Fitting a nanobody to the ribonuclease P protein component

How does a binder grip a surface that is oily in the middle and charged around the edges? This site on the ribonuclease P protein component from Enterococcaceae poses that problem. Isoleucines and aromatic rings lie among lysines, glutamates and an arginine, and any polar group that loses its water on binding needs a new partner.

Target sequence: MKKAYRIKKEKEFQQIIENKQSFANRNFIVYVYESPENTHFRVGLSVGKKVGNAVTRNYVKRLIRTSLYDMKGMIQPNYNIVLIARPQVINLSLEEVKKNIVHVFKLANLMK

Starting nanobody sequence: EVQLVESGGGLVQAGGSLRLSCVASGIDFDFYLAAWYRQPPGNERDWVATILDDRTFYADSVKGRFTVSRDNAKNTLYLQMNSLEPEDTATYYCWDNMDQIWGQGTLVTVSS

This is the structural model for those sequences.
């Protein structure tokens, strides 16, 4: 994923979380915020300590970013998103991560 | 299996303070993504505050007066409420978004 797709600023996280619209499945929680001026979606990742050590958390982040890259054309462009990994995600393959992201994004109306 | 139990509610004079607690049952519980909501009498449940990792977020109506925090060693989420006003009267609920669990609520009544 290009850096332009990433949300890192505190104020942007605040805006998304304070919107309080969240959706969940077994493996992910997603917060959504509509941003009509976007030309593409933007996403912040959060992976907690219960997923594992720093190496494991970075591996999980990499799986998520690979999945998002593979599906970027299928995601609604006018949203800023915080995607939170639940601990069970460590048990998933790349294909399972992809399927579970698609599933929670469908719940959140983020898929084209 | 995990249950959330709120306490610390009661009757308090306007301008006063209360600290609410939400204790999670079980071992090694982590309030990684958790929130406080409140339901004023005859109204819908409103968002009050959220904690995500080391970040905190507040509704505009409580900013500067309320502080959310946690103590993972005690499996407890806190809401410190200062400068209470009659419109803060509500049943306060703990919400753990990671496990999708609501507490049963604790009543706060602020008298003028």
């Amino acid at each position: 994923m290009k850096k332009a797709y990433r949300i890192k600023k505190e104020k942007e996280f605040q805006q998304i979380i304070e919107n309080k619209q969240s959706f969940a499945n077994r493996n992910f929680i997603v917060y959504v915020y509509e941003s009509p001026e976007n030309t593409h979606f933007r996403v912040g990742l959060s992976v907690g300590k219960k997923v594992g050590n720093a190496v494991t958390r970075n591996y999980v982040k990499r799986l998520i970013r690979t999945s998002l890259y593979d599906m970027k054309g299928m995601i609604q462009p006018n949203y800023n998103i915080v995607l939170i990994a639940r601990p069970q995600v460590i048990n998933l393959s790349l294909e399972e991560v992809k399927k579970n992201i698609v599933h929670v994004f469908k719940l959140a109306n983020l898929m084209k | 299996e995990v249950q959330l139990v709120e306490s610390g509610g009661g009757l308090v004079q306007a301008g006063g303070s209360l600290r609410l607690s939400c204790v999670a049952s079980g071992i090694d519980f982590d309030f990684y993504l958790a929130a406080w909501y409140r339901q004023p009498p005859g109204n819908e449940r409103d968002w009050v505050a959220t904690i995500l990792d080391d970040r905190t977020f507040y509704a505009d109506s409580v900013k500067g007066r309320f502080t959310v925090s946690r103590d993972n060693a005690k499996n407890t989420l806190y809401l410190q409420m200062n400068s209470l006003e009659p419109e803060d009267t509500a049943t306060y609920y703990c919400w753990d978004n990671m496990d999708q669990i609501w507490g049963q609520g604790t009543l706060v009544t602020v008298s003028s």

All structures and binding outcomes here come from computer prediction, and none is measured in the laboratory. Residues are numbered sequentially along each chain, without an antibody numbering scheme. Edits are always in the binder, whose variable loops are CDR1, CDR2 and CDR3. Each variant is compared with the parent, the best design up to that point.

The first variant combines Y32F in CDR1 with D54E, F57Y and Y58F in CDR2. Y32 hydrogen-bonds to target S46 and rests on G48. F57 lies against target Q14, I17 and E18, Y58 grazes target E18, and D54 has no steady partner. Do these edits improve complementarity with the target?

Result: Yes, predicted binding improves, and this variant becomes the parent. F32 gives up the hydrogen bond but lies along target V47, G48 and K49. Y57 keeps target Q14 and I17, while F58 and E54 only brush target E18 and K49, respectively. Binder D53 gains a salt bridge to target K49, although binder R70 now sits near that like charge. Broader ring contact and the salt bridge may explain the gain, but no single edit can be credited.

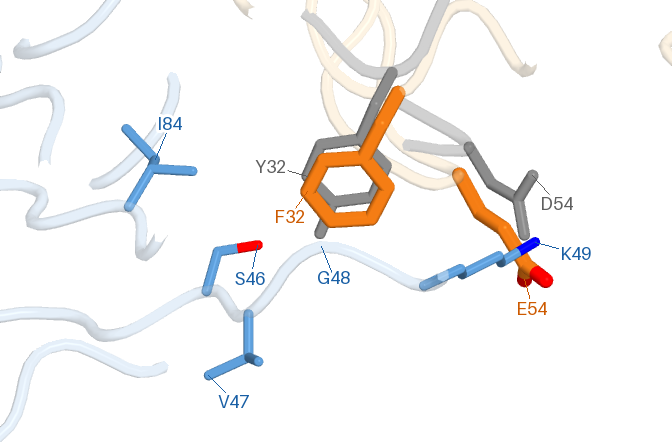
Y32F and D54E near target S46 to K49, with old side chains gray, new ones orange and target residues blue. Here and below, any dashes link polar atoms that lie close in one sampled model; only those that persist from model to model count as bonds in the text.

Take F29W and D30N in CDR1 with L52W and D53G in CDR2. D30 rests against target K50, which F29 grazes. L52 lightly meets target I17, S46, V82 and I84, and D53 pairs with target K49. True or false: this variant would outperform the parent.

Result: False, it is predicted to underperform badly. No reliable bound arrangement emerges, so new contacts cannot be read. Removing acids beside target lysines and crowding position 52 are both plausible causes.

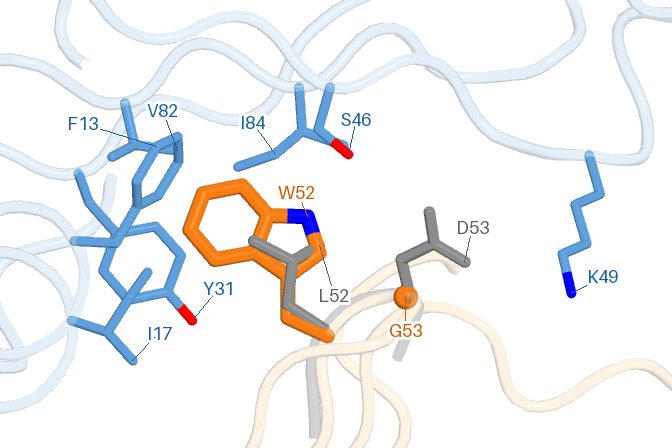
L52W and D53G overlaid on the parent's pose, near target I17, K49, V82 and I84.

F32M replaces the CDR1 ring that lies along target V47, G48 and K49. Keep or toss?

Result: Toss; predicted binding is far worse, and the binder's placement becomes uncertain. This edit stands alone, so hydrophobicity at position 32 appears insufficient. A flat ring probably covers the exposed backbone at glycine better than a flexible chain does.

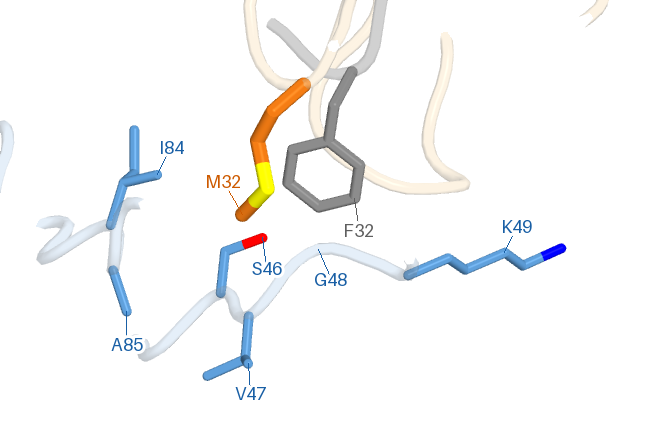
F32M beside target S46, V47, G48 and K49.

Consider D28T and F32Y in CDR1 with M98W in CDR3. D28 has a backbone hydrogen bond to target K50, and F32 covers target V47 to K49. M98 leans on target R86 and hydrogen-bonds to it through the backbone. Do these edits reduce the binder's hold?

Result: Yes, the predicted hold is greatly reduced, with no dependable docking. Tyrosine is accommodated at 32 in the starting design, so the lost charge at 28 or the bulk at 98 seems the likelier cause.

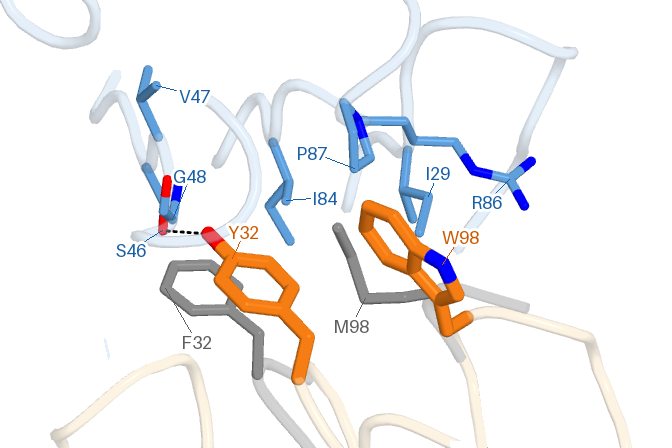
F32Y and M98W with target S46, G48, R86 and P87.

T50S, L52A and D53E alter CDR2, and M98E alters CDR3. T50 contacts target I17, L52 skims the hydrophobic patch around it, D53 pairs with target K49, and M98 meets target R86. Does this variant show enhanced affinity?

Result: No, predicted affinity is sharply diminished, and the complex is poorly defined. Glutamate beside arginine looks attractive, but the set also strips away nonpolar surface at 50, 52 and 98, which may cost more.

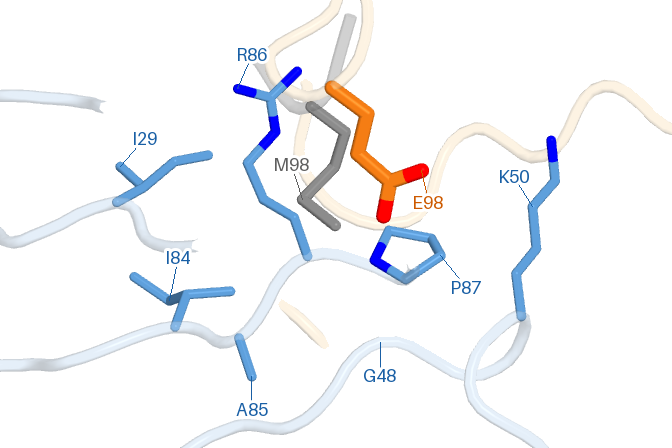
M98E overlaid on the parent's pose, near target I84, R86 and P87.

R55S and Y57H in CDR2 come with N97R and Q100S in CDR3. R55 forms a salt bridge with target E10, and Y57 covers target Q14 and I17. N97 hydrogen-bonds to target Y31, and Q100 grazes target A24. Is the fit improved?

Result: No, modelled binding worsens greatly, leaving no trustworthy contacts. Serine cannot replace the salt bridge and arginine may be too large at 97, though these effects cannot be separated.

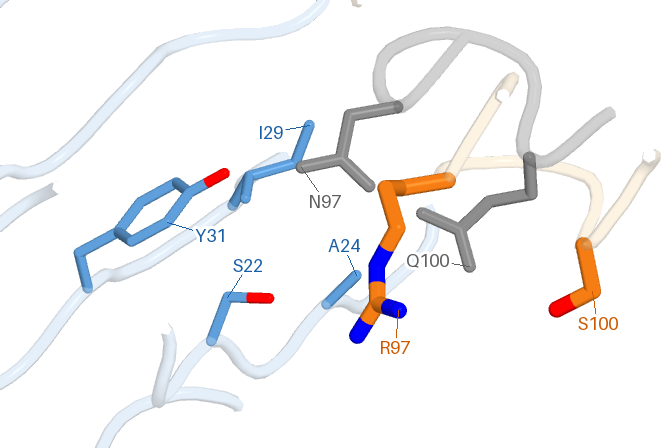
N97R and Q100S overlaid on the parent's pose, near target S22, A24, I29 and Y31.

F32H, N97D and Q100R change the ring along target V47 to K49, the amide bonded to target Y31, and the glutamine near target A24. True or false: this variant would bind better than the parent.

Result: False, it is expected to bind far worse, and its orientation is unresolved. Histidine offers a smaller, more polar ring, and arginine adds positive charge against a basic protein. Either could mask what aspartate does at 97.

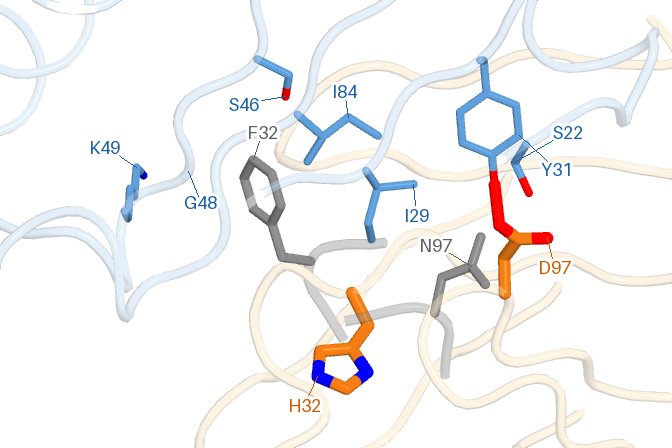
N97D and F32H with target S22, Y31, S46 and G48.

F32W enlarges the ring lying on target V47, G48 and K49. Should it be kept or tossed?

Result: Toss; predicted binding falls steeply, with no settled complex. More aromatic surface does not help this parent. Together with F32M, this suggests that position 32 is sensitive to shape and suits a single six-membered ring.

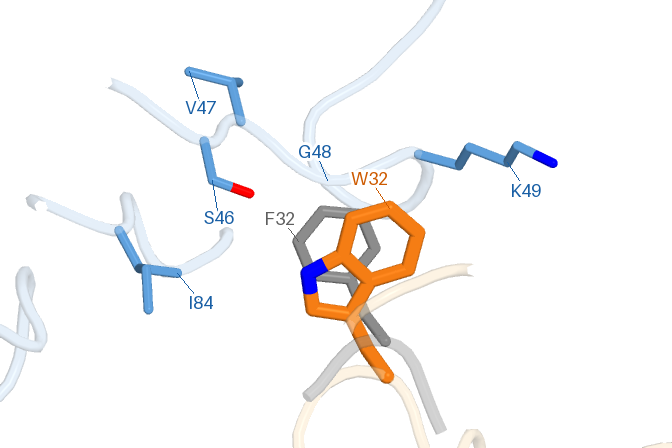
F32W beside target S46 to K49 and I84.

Now take D28L, D30Y, F58G and N97L. Both CDR1 aspartates meet target K50, F58 brushes target E18, and N97 bonds to target Y31. Does the hold weaken?

Result: Yes, the computed hold is much weaker, and no binding mode stands out. Leucine at 97 cannot hydrogen-bond through its side chain, and target K50 loses its acidic neighbors. Glycine may also loosen CDR2.

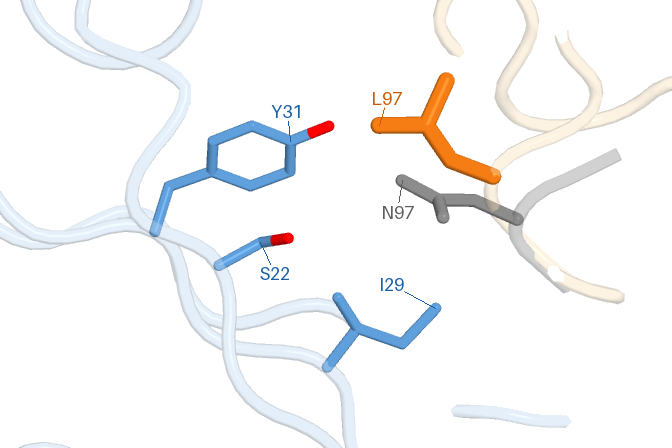
N97L facing target S22, I29 and Y31.

D30Y comes with L52F and E54D. D30 lies against target K50, L52 skims target I17, S46, V82 and I84, and E54 just reaches target K49. Is affinity enhanced?

Result: No, predicted affinity drops a long way, and the binder has no clear placement. A rigid ring may fit poorly at 52, or the removal and shortening of acids may weaken attraction to the lysines.

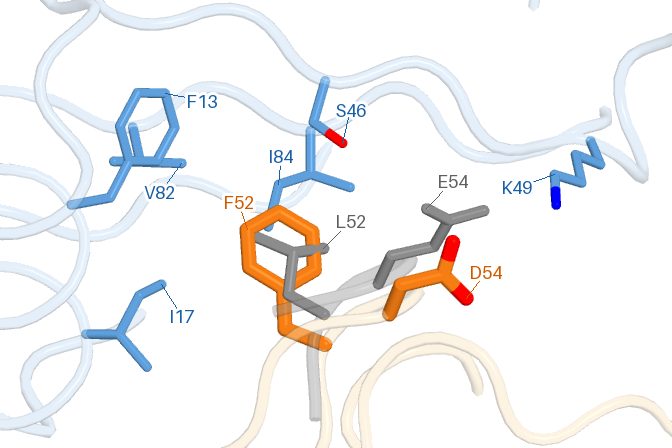
L52F and E54D near target I17, K49, V82 and I84.

L52S, E54D, R55A and Y57K all fall in CDR2. L52 and Y57 meet target I17 and its neighbors, E54 brushes target K49, and R55 pairs with target E10. Does complementarity improve?

Result: No, predicted binding is much poorer, without a credible docked structure. The loop loses both its nonpolar cover for target I17 and its charge partner for target E10, which probably leaves little to anchor it on that helix.

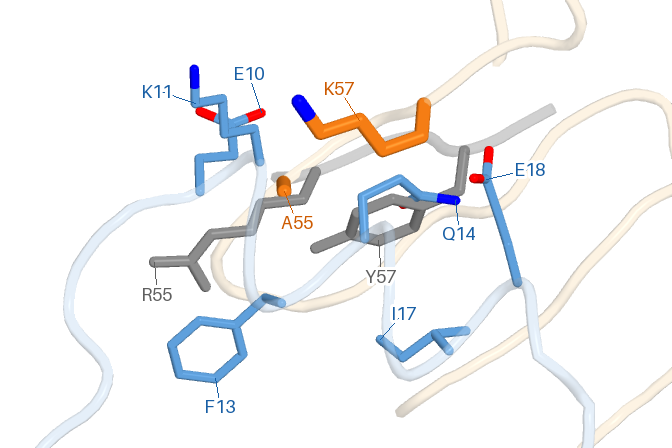
Y57K and R55A along target E10, Q14, I17 and E18.

Consider E54W, F58D and N97K. E54 and F58 lightly touch target K49 and E18, respectively, and N97 bonds to target Y31. True or false: this variant would beat the parent.

Result: False, it is predicted to fall far behind, and its interface cannot be placed reliably. It removes an acid near a lysine, adds one near a glutamate and puts a positive charge at 97, any of which might be costly.

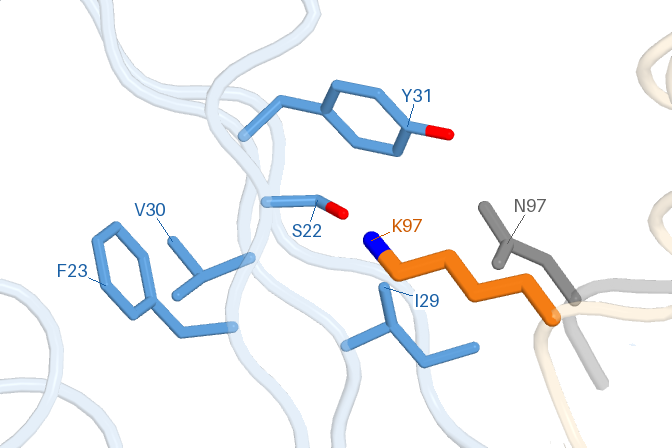
N97K overlaid on the parent's pose, near target S22, I29 and Y31.

N97E replaces the CDR3 amide that hydrogen-bonds to target Y31 with a longer acid. Keep or toss?

Result: Keep; predicted binding improves greatly, and this variant becomes the parent. E97 hydrogen-bonds to both target S22 and Y31 and rests against target I29 and Y31. Elsewhere, binder L52 settles onto target I17, Y57 onto E18 and M98 onto I84, while binder L33 loses target Y31. This lone edit earns the credit. Glutamate probably has the reach and the acceptor oxygens to engage both hydroxyls well, which the shorter aspartate may not match.

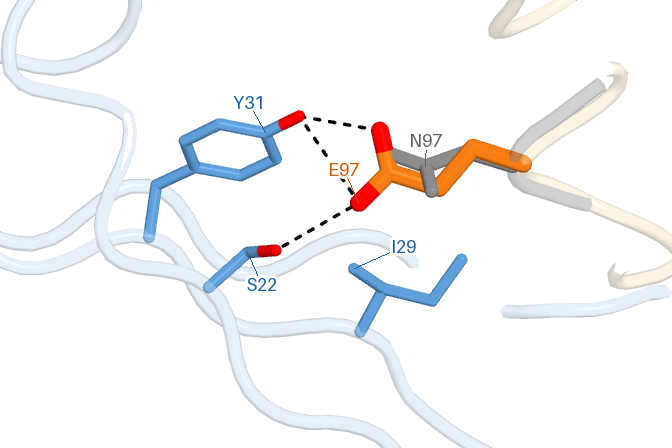
N97E facing target S22, I29 and Y31.

L52I and Y57S in CDR2 come with D99N in CDR3. L52 now sits against target I17 and I84, Y57 spans target Q14, I17 and E18, and D99 grazes target R86. Do these edits loosen the hold?

Result: Yes, the predicted hold is far looser, and the docking becomes unreliable. Losing the ring over the helix is a likely cause, although altered branching at 52 and the lost charge at 99 may contribute.

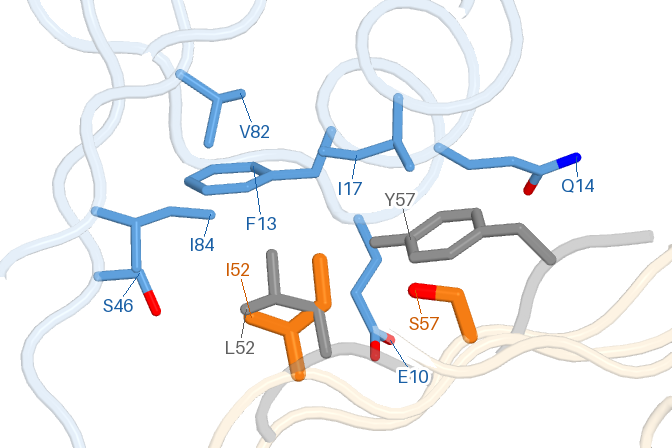
L52I and Y57S near target Q14, I17 and I84.

Take F29I, F32Y and F58Y. F29 and F58 only brush target K50 and E18, respectively, while F32 lies along target S46 to K49. Is affinity enhanced over the parent?

Result: Yes, predicted affinity is enhanced, and this variant becomes the parent. Y32 keeps its ring against target V47 to K49 and hydrogen-bonds to target S46 and the V47 backbone. Binder I29 has no steady target contact, and Y58 remains peripheral. The new bonds are a plausible explanation, but F32Y is not isolated, and the first variant improves with the reverse edit, so context seems to matter.

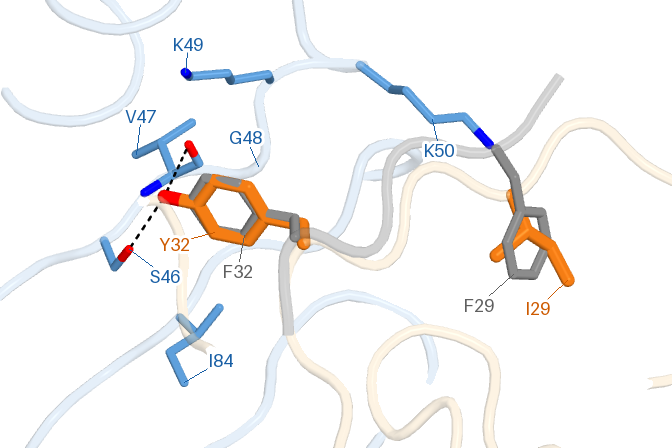
F32Y and F29I near target S46, V47, G48 and K50.

I29F, Y32F, E54D and M98F come together. Binder I29 has no regular partner, Y32 bonds to target S46 and V47, and E54 now forms a salt bridge with target K49. M98 lies against target R86 and P87. Do the surfaces match better?

Result: No, computed binding worsens greatly, with no convincing bound structure. Phenylalanines at 29 and 32 are tolerated in earlier parents, so the shorter acid at 54 or the ring at 98 may account for much of the loss.

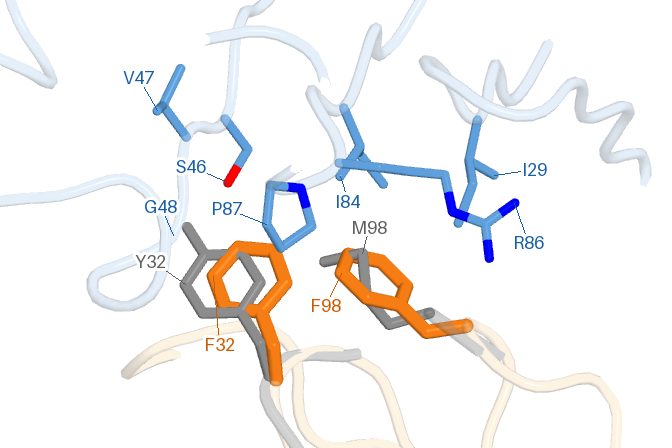
M98F and Y32F with target S46, V47, R86 and P87.

Consider Y32W, R55V, Y58L and M98I. Y32 bonds to target S46 and V47, R55 pairs with target E10, Y58 brushes target E18, and M98 meets target R86 and P87. True or false: this variant would outperform the parent.

Result: False, it is predicted to underperform, though it still docks. W32 keeps the bond to target S46 but loses that to the V47 backbone. V55 touches target E10 without a salt bridge, and L58 stays peripheral. I98 keeps its backbone bond to target R86 but rests only on P87. Binder L33 gains target I84 as L52 loses it, and both D53 and E54 lose their salt bridges to target K49. The lost polar pairings probably outweigh the packing that remains.

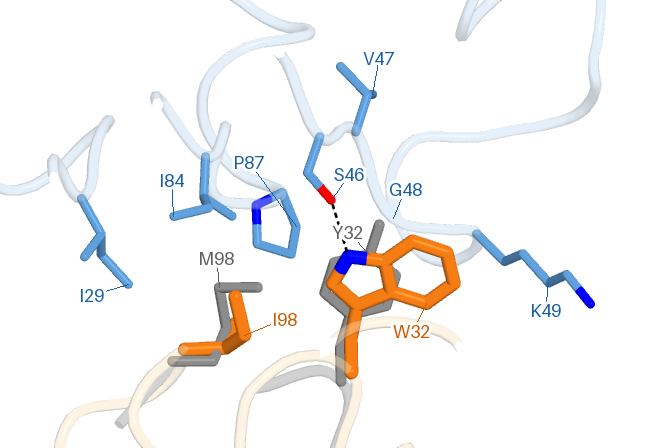
Y32W and M98I with target S46, V47, K49 and P87.

Y57F removes the hydroxyl from the CDR2 ring spanning target Q14, I17 and E18. Keep or toss?

Result: Either; predicted binding is about the same, and the parent stays. F57 covers the same residues, suggesting that the ring does the work and the hydroxyl adds little.

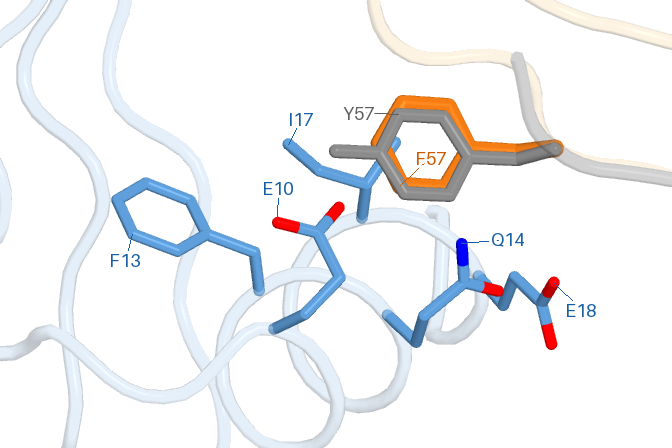
Y57F against target Q14, I17 and E18.

The best design overall is the parent formed by F29I, F32Y and F58Y. With positions 32 and 58 restored to tyrosine, it differs from the start by F29I, D54E, F57Y and N97E. It is predicted to bind far better than the start, with a confidently modelled interface.

Final nanobody sequence: EVQLVESGGGLVQAGGSLRLSCVASGIDIDFYLAAWYRQPPGNERDWVATILDERTYYADSVKGRFTVSRDNAKNTLYLQMNSLEPEDTATYYCWDEMDQIWGQGTLVTVSS

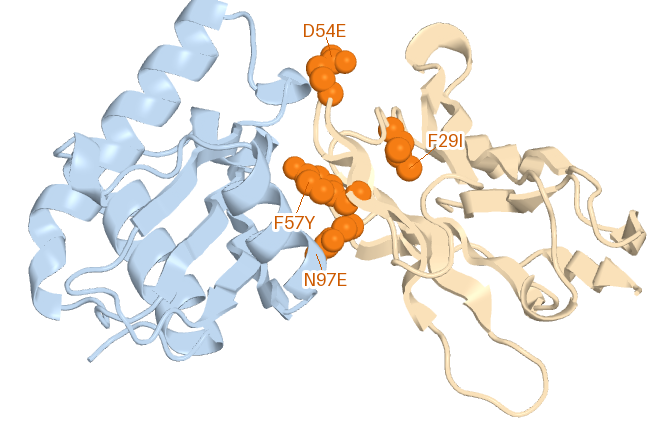
The whole final complex, with the target pale blue, the binder pale orange and side chains that differ from the start as orange spheres.

What does this target want from a binder? Most clearly, the predictions favor glutamate at binder position 97, facing the hydroxyls of target S22 and Y31. They favor a six-membered aromatic ring at 32 along target V47 to K49, with tyrosine in the best design, and either tyrosine or phenylalanine at 57 over target I17.

The remaining preferences rest on contacts and combined edits, so they are less certain. Binder T50 and L52 cover target I17, with L52 also reaching I84, and a flexible M98 lies along target R86 and P87. Around the rim, binder D28 and D30 sit by target K50, D53 and E54 pair with target K49, and R55 pairs with target E10. The framework contributes through binder W47, against target E18 and K20, and K63, paired with E18, though neither is varied.

The predictions disfavor methionine or tryptophan at 32. They also disfavor combinations that remove the rim's charge partners, resize L52, drop the ring at 57, put a basic or purely nonpolar side chain at 97, or place a bulky ring at 98.